# Fitting a minibinder to a Rieske domain protein

A phenylalanine projects from a helix near the start of the target, forming a hydrophobic patch with a neighbouring isoleucine and leucine. The target is a Rieske domain-containing protein from Marinifilaceae, and the sequence shown may be just one domain of it. The binder is a helical minibinder of 91 residues. All structures here, and all verdicts on whether a mutation helps or harms binding, are computed rather than measured.

Target sequence: MEVIKLNRSIFQRILGKPATELPENNDFWSFTDSKITIKLSEANGLSKPDGAVRLEGKGLPNRIILVHGKKDQYQAYDNKCTHMGRRVDPVPGTETVQCCSVNCATFNQKGEVIDGPTKKPLKTHPVTLENDKLIITLN

Starting binder: SIERKRREFEGQLEDQEEALREGLFRPGSPAAKFLKKYIKLYKDLLELLASEKAAKKKYGQPITPKKMREYEAIFKAYMLRLLAIQEAEAQ

Folding the sequences together gives this model.
Amino acid sequence: MEVIKLNRSIFQRILGKPATELPENNDFWSFTDSKITIKLSEANGLSKPDGAVRLEGKGLPNRIILVHGKKDQYQAYDNKCTHMGRRVDPVPGTETVQCCSVNCATFNQKGEVIDGPTKKPLKTHPVTLENDKLIITLN
Amino acid sequence: SIERKRREFEGQLEDQEEALREGLFRPGSPAAKFLKKYIKLYKDLLELLASEKAAKKKYGQPITPKKMREYEAIFKAYMLRLLAIQEAEAQ
Repeated sequence: MEVIKLNRSIFQRILGKPATELPENNDFWSFTDSKITIKLSEANGLSKPDGAVRLEGKGLPNRIILVHGKKDQYQAYDNKCTHMGRRVDPVPGTETVQCCSVNCATFNQKGEVIDGPTKKPLKTHPVTLENDKLIITLN
Repeated sequence: SIERKRREFEGQLEDQEEALREGLFRPGSPAAKFLKKYIKLYKDLLELLASEKAAKKKYGQPITPKKMREYEAIFKAYMLRLLAIQEAEAQ
């Protein structure tokens, strides 16, 4: 199966520069007891399907990317490609995340490899919605 | 044109500096150290493009299209080497 590649310059891919920007601030989320709590109404990057937010710092063991998938379902992944450890980005309309590097390793919403040089799946984390809050439980 | 290339280099410099600021490279790694040298080369060229006095001091004349092509070849070689360093670090 051929995958759709994000339109990024070779220069950006060599730098490992993700298409998903850091959020303007980190006030919309917190991390405690292996759970990330997100105030969904304040997470502007998640307002539409294919939107994503990068969650970094605050004592997280690994970088996380949270993606607004189809049917208002949300997917959380370790934001660390299993090939070279670069960040991944959602590919609009495909329900996939794709490494920002030149090799474009691509993973489905279960973290299974669908294209690229790696054989190792990308780790995913359970996401639940409770009122206006998303809860990511880190494995 | 030289002006178009200058704008391209300015954008590339900003991307490189942003990559360091955002922690895309591990601090102190061989790739990060190499990228800092690469950034300096961009800054040196942009200074020469902004100052005919500086270019005349270094080369005896303003930056020519031929000299620009030499810099472009150097930048391409540096980019390929940066990629190789990153692959070695991932091993």

In the starting model, Gln12, Asp15 and Gln16 on binder helix 1 lie against target Phe11, while binder Glu18 forms a salt bridge with target Lys17. In the following loop, binder Leu24 meets target Lys17 and Pro18, and binder Phe25 meets target Leu15. Binder helix 4 reaches target Phe11, Ile14, Met84 and Arg86.

Each trial mutates the binder and is compared with the current lead, the best design up to that point.

## Trial 1: Leu83→Ser

The binder with Leu83→Ser is a weaker predicted hit than the starting design. Leu83, on helix 4, lightly touches target Ile14 and Val102, whereas serine keeps only the touch on Ile14. A small polar group is probably a poor partner for these hydrophobic side chains.

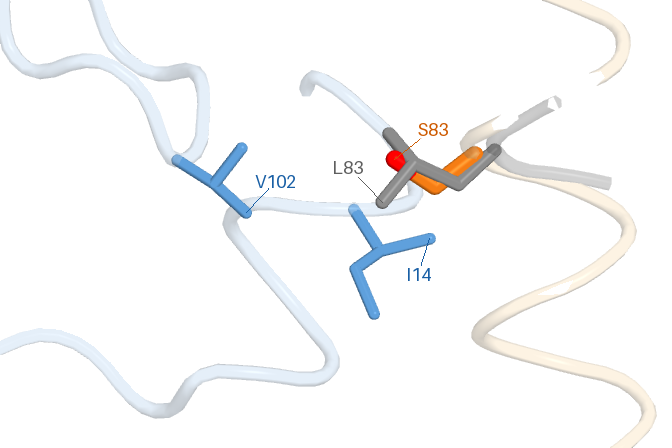
Leu83→Ser, with the old side chain in gray, the new one in orange, and target Ile14 and Val102 in blue. Throughout, dashed lines are the polar contacts of just the one model drawn; the text goes by what most predictions agree on, which may be fewer bonds.

## Trial 2: Met79→Ala

The Met79→Ala variant is predicted to bind more tightly than the starting design, and it becomes the current lead. Met79, on helix 4, rests against target Phe11 and Ile14. Alanine only grazes Ile14, and binder Leu35 also loses its contact with target Leu15. Lost contacts do not explain a gain, though a smaller side chain may let the binder settle more comfortably around the target helix.

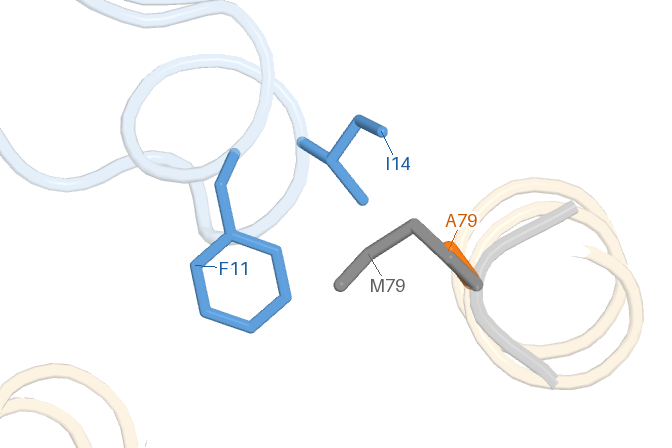
Met79→Ala beside target Phe11 and Ile14.

## Trial 3: Gln12→Tyr

For the Gln12→Tyr variant, predicted affinity falls sharply relative to the current lead. Both side chains lie against target Phe11 from helix 1. Pairing aromatic rings can look attractive, but tyrosine gains no new partner. It may be too bulky or rigid for a space that flexible glutamine fits.

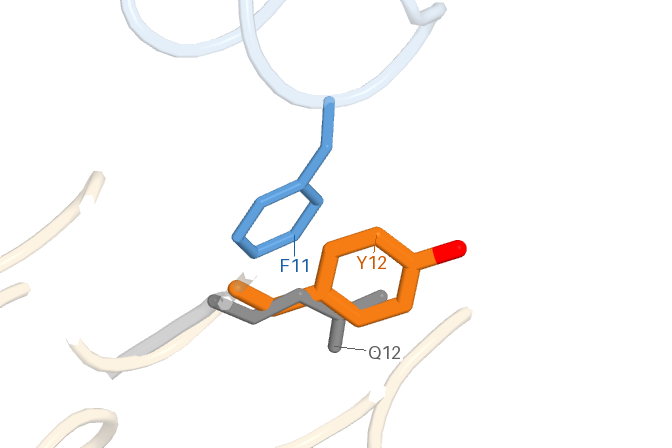
Binder Gln12→Tyr beside target Phe11.

## Trial 4: Glu22→Gly

The Glu22→Gly variant's modelled affinity appears far lower than the current lead's. Glu22, on helix 1, only brushes target Arg54, yet with glycine the binder cannot be placed reliably on the target. Losing a negative charge near arginine may matter, and glycine's flexibility may also loosen the helix.

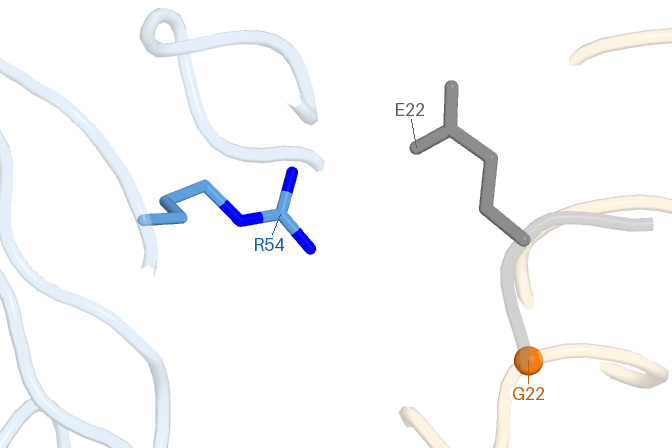
Glu22→Gly near target Arg54.

## Trial 5: Gln12→Phe

The takeaway for Gln12→Phe is that predicted binding deteriorates. Phenylalanine keeps glutamine's contact with target Phe11. Elsewhere, binder Ala79 now meets that same ring, and binder Leu83 settles against target Val102, but these additions bring no net benefit. The penalty is milder than with tyrosine, and together the results suggest that an aromatic ring fits position 12 poorly.

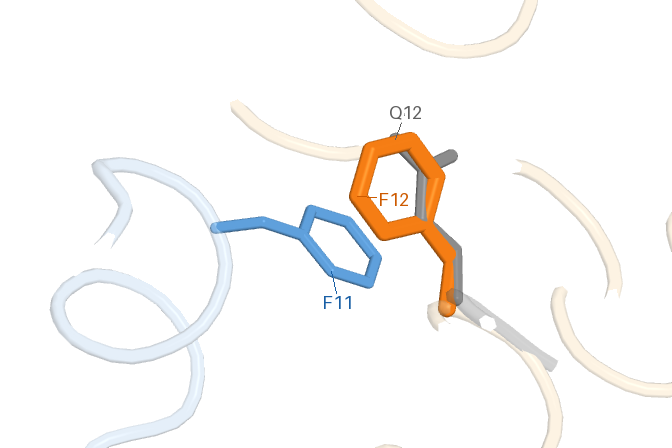
Binder Gln12→Phe beside target Phe11.

## Trial 6: Leu24→Glu

The binder with Leu24→Glu is predicted to be a much weaker hit than the current lead. In the lead, this loop leucine lies against target Lys17, Pro18 and Arg87. Glutamate instead forms salt bridges with target Arg86 and Arg87, which looks favorable in isolation.

The wider interface shifts too. Binder Asp15 gains a salt bridge to target Lys17, but binder Glu22 comes close to the like-charged target Glu56, and binder Glu87 leaves target Met84. The repulsion and lost packing may outweigh the new charge pairs.

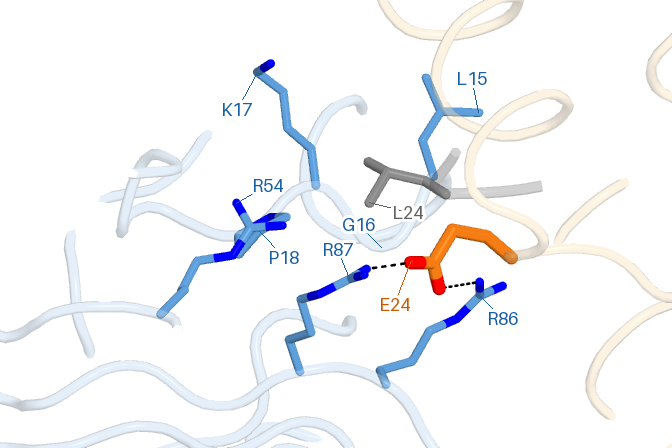
Leu24→Glu among target residues including Lys17, Pro18, Arg86 and Arg87.

## Trial 7: Glu87→Val

With Glu87→Val, computed affinity drops far below that of the current lead. Glu87, on helix 4, rests against target Met84, while the valine variant has no dependable docked arrangement. Valine might seem a natural partner for methionine, but it is shorter than glutamate and branches next to the backbone, which suits helices less well. Either feature could be responsible.

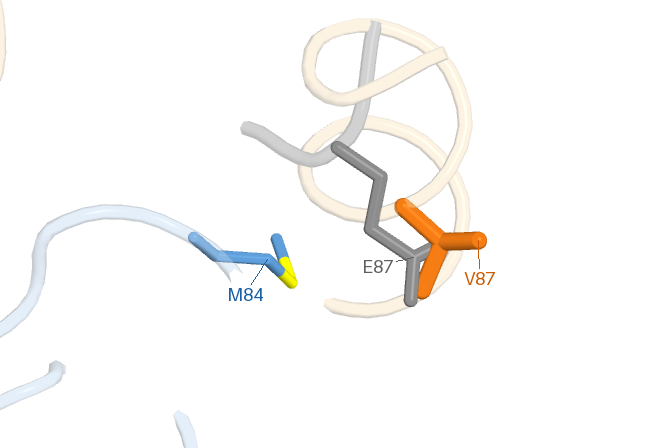
Glu87→Val beside target Met84.

## Trial 8: Gln16→Phe

For the Gln16→Phe variant, expected affinity falls steeply. Gln16, on helix 1, fits against both target Phe11 and Leu15, and with phenylalanine the modelled complex becomes uncertain. A hydrophobic neighbourhood does not guarantee room for a ring, so crowding is a plausible cause.

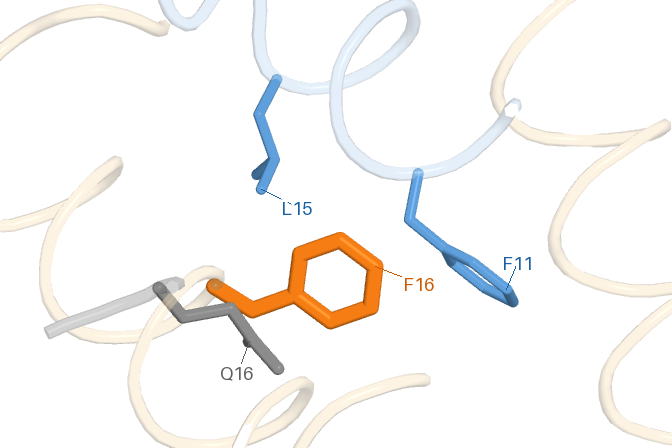
Gln16→Phe beside target Phe11 and Leu15.

## Trial 9: Asp15→Pro

The Asp15→Pro variant seems, by prediction, to have lower affinity than the current lead. In the lead, Asp15 on helix 1 skims target Phe11, Gln12, Leu15 and Lys17, of which proline keeps only Leu15. Binder Glu18 stops resting against target Lys17, although contacts appear elsewhere, including a salt bridge from binder Glu22 to that lysine. Proline lacks the backbone NH that a helix uses for hydrogen bonding, so it may distort this segment as well as removing its charge.

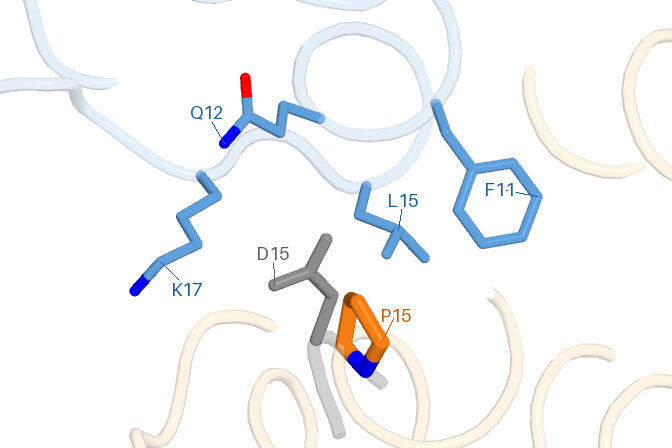
Asp15→Pro near target Phe11, Gln12, Leu15 and Lys17.

## Trial 10: Leu24→Thr

The takeaway for Leu24→Thr is that predicted binding improves, and Thr24 joins Ala79 in the current lead. Where leucine lies against target Lys17, Pro18 and Arg87, threonine nestles against target Arg86, makes a backbone hydrogen bond with it, and hydrogen-bonds to target Arg87.

Other contacts follow. Binder Asp15 gains a salt bridge to target Lys17, binder Glu22 a backbone hydrogen bond to target Arg87, and binder Leu83 closer contact with target Val102, although binder Glu18 loses its packing against target Lys17. A small, neutral, polar residue seems to engage the arginines without the repulsion that accompanies glutamate.

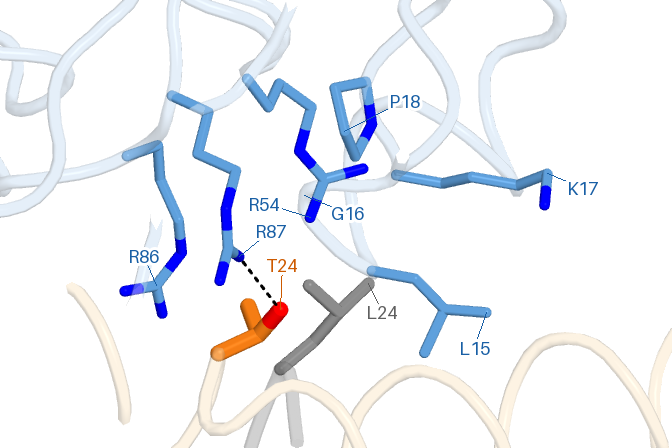
Leu24→Thr among target residues including Lys17, Pro18, Arg86 and Arg87.

## Trial 11: Tyr42→Leu

The binder with Tyr42→Leu is a far weaker predicted hit than the current lead. Tyr42, on helix 2, makes only glancing contact with target Phe11, yet the leucine variant yields no trustworthy complex. So slight a contact does not explain the loss. The tyrosine may instead help support the binder's own fold.

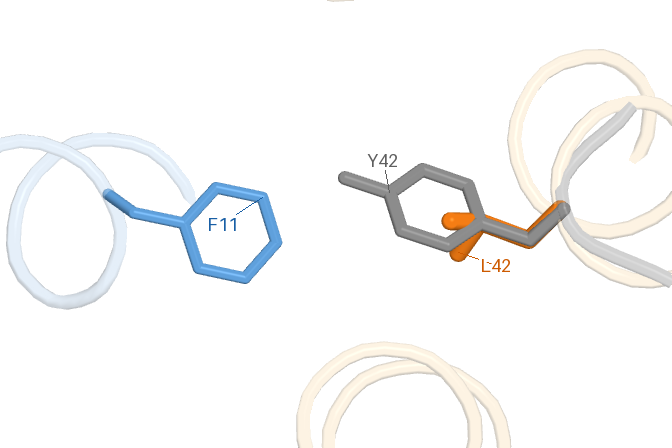
Tyr42→Leu near target Phe11, with the variant laid onto the earlier design's pose.

## Trial 12: Glu22→Lys

The Glu22→Lys variant is expected to bind much less tightly than the current lead. By now Glu22 lies against target Leu22, forms a salt bridge with target Arg54 and makes a backbone hydrogen bond to target Arg87. With lysine, the binder finds no convincing placement, plausibly because a positive charge faces the arginines. Together with the glycine result, this suggests that the negative charge matters.

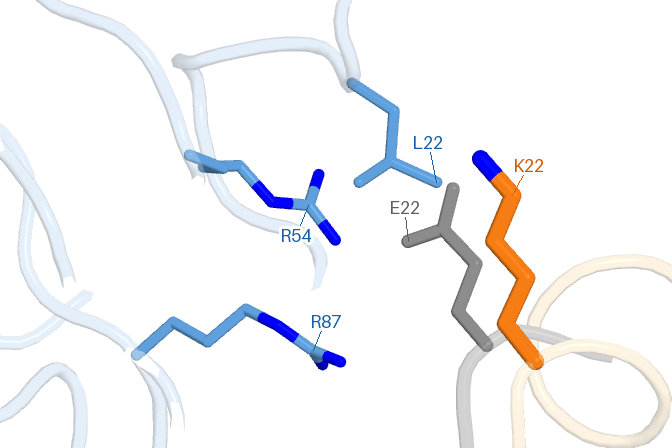
Glu22→Lys near target Leu22, Arg54 and Arg87, with the variant laid onto the earlier design's pose.

## Trial 13: Phe25→Met

For the Phe25→Met variant, predicted affinity falls a long way. Both loop residues contact target Leu15, but their neighbours behave differently. Binder Thr24 and Glu22 lose their hydrogen bonds to target Arg87, and Glu22 leaves target Leu22. New contacts, including a salt bridge from binder Glu22 to target Arg87, do not compensate. The rigid ring may hold the loop in a shape that flexible methionine cannot maintain.

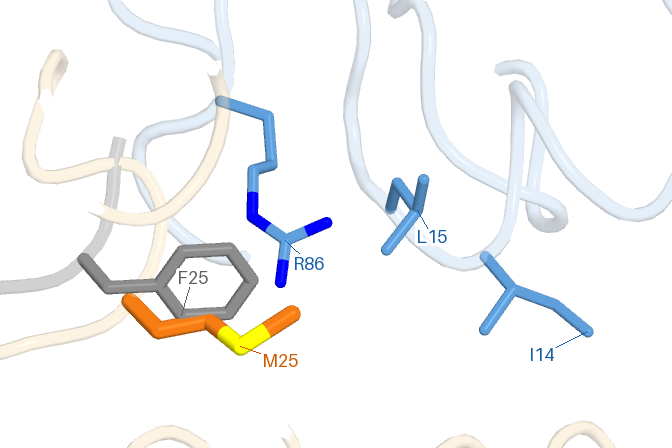
Phe25→Met beside target Ile14, Leu15 and Arg86.

## Trial 14: Glu18→Pro

The Glu18→Pro variant's computed affinity looks far lower than the current lead's. Glu18 forms a salt bridge with target Lys17, and with proline the binder's position is no longer well defined. The mutation removes that charge pair and probably disrupts helix 1, and this trial cannot separate the two effects.

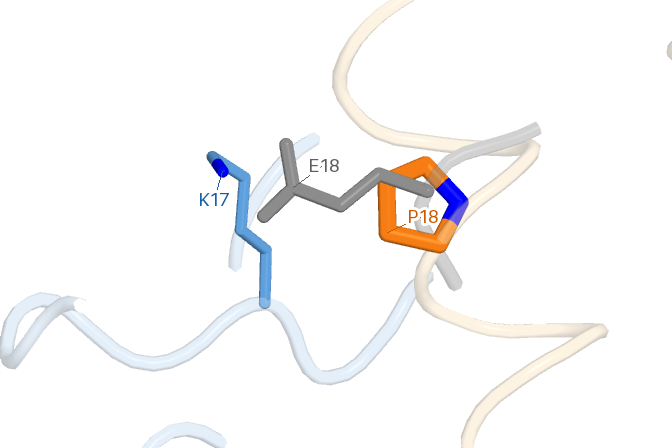
Glu18→Pro beside target Lys17.

## Trial 15: Ala79→Tyr

For Ala79→Tyr, the upshot is that modelled binding deteriorates. Alanine just reaches target Ile14, whereas tyrosine spreads across target Phe11, Ile14 and Leu15. Meanwhile binder Gln12, Gln16 and Tyr38 all lose their packing against target Phe11. The large ring seems to displace other partners, which agrees with the earlier preference for alanine over methionine.

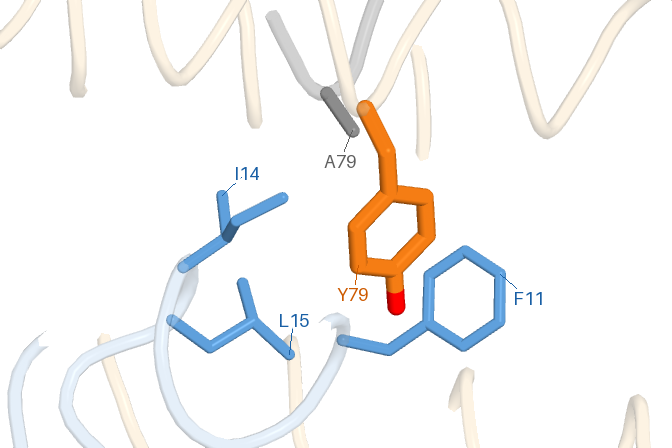
Ala79→Tyr beside target Phe11, Ile14 and Leu15.

## Trial 16: Thr24→Lys

The binder with Thr24→Lys is a much weaker predicted hit than the current lead. Threonine hydrogen-bonds with target Arg86 and Arg87, while the lysine variant cannot be docked with any certainty. A long, positive side chain is probably unwelcome among those arginines. Since glutamate also fares badly, the preference appears to involve size and hydrogen bonding as well as charge.

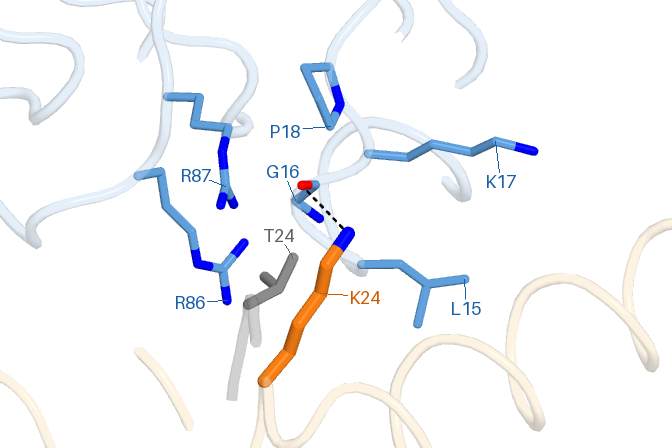
Thr24→Lys among target residues including Lys17, Arg86 and Arg87.

## Trial 17: Tyr38→Phe

The Tyr38→Phe variant is predicted to bind more tightly than the current lead, and Phe38 is carried forward. Both rings sit against target Phe11 from helix 2, so the contacts do not explain the gain. The only chemical difference is the hydroxyl, and removing it may spare the cost of burying a polar group beside the hydrophobic patch.

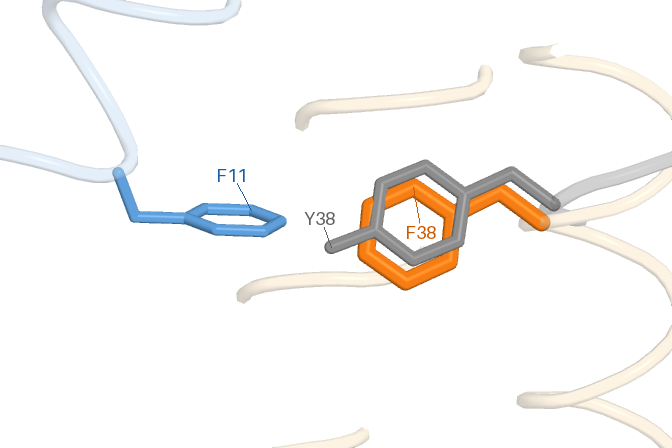
Tyr38→Phe beside target Phe11.

## Trial 18: Tyr42→Leu alongside Phe38

For Tyr42→Leu in this new background, predicted affinity falls far below the current lead's. Tyr42 still only brushes target Phe11, and leucine again leaves the binding arrangement unresolved. The penalty arises with either ring at position 38, consistent with a structural role for Tyr42.

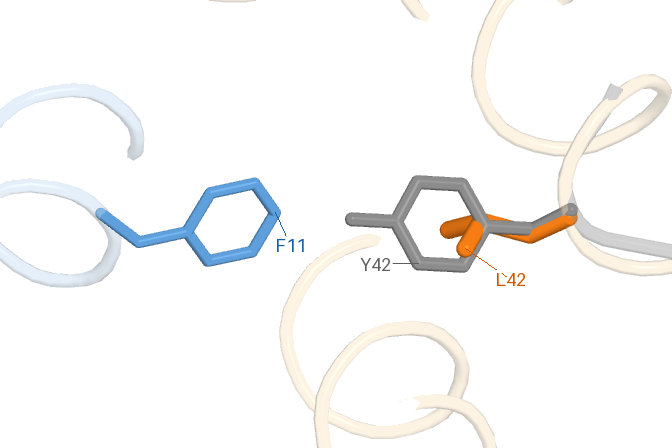
Tyr42→Leu near target Phe11, with the variant superimposed on the earlier design's pose.

## The resulting design

The best design overall carries Leu24→Thr/Tyr38→Phe/Met79→Ala. It is predicted to bind far better than the starting design, and its interface is modelled with confidence.

Final binder: SIERKRREFEGQLEDQEEALREGTFRPGSPAAKFLKKFIKLYKDLLELLASEKAAKKKYGQPITPKKMREYEAIFKAYALRLLAIQEAEAQ

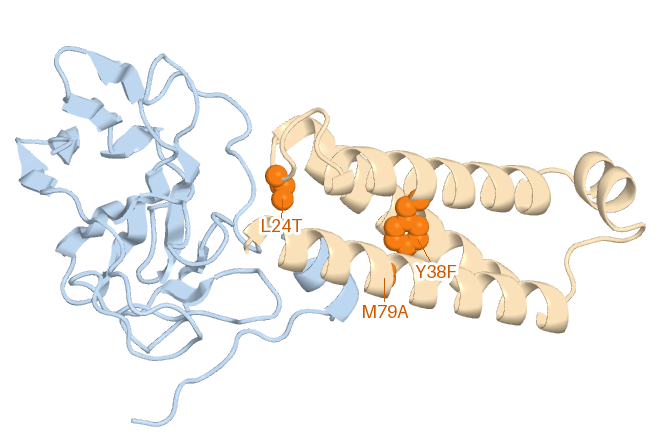
The whole final complex, with the target in pale blue, the binder in pale orange, and the Leu24→Thr/Tyr38→Phe/Met79→Ala side chains as orange spheres.

## What this target wants from a binder

Around target Phe11, Ile14 and Leu15, the predictions favor a close fit without crowding. On the binder, that means glutamine rather than aromatic rings at 12 and 16, phenylalanine at 25 and 38, a small residue at 79, and hydrophobic leucine at 83. Binder Leu35, Leu82 and Gln86 complete this surface, and Ala90 meets target Met84, though these positions are untested.

Around the target's basic residues, the predictions favor precisely placed polar groups. Binder Asp15 and Glu18 pair with target Lys17, binder Glu22 pairs with target Arg54, and a small, neutral threonine at binder position 24 hydrogen-bonds with target Arg86 and Arg87.

In the binder, the predictions argue against proline at 15 or 18, glycine or lysine at 22, a long charged side chain at 24, methionine at 25 and bulk at 79. They also favor keeping Tyr42 and Glu87, even though neither is a prominent contact in the final model.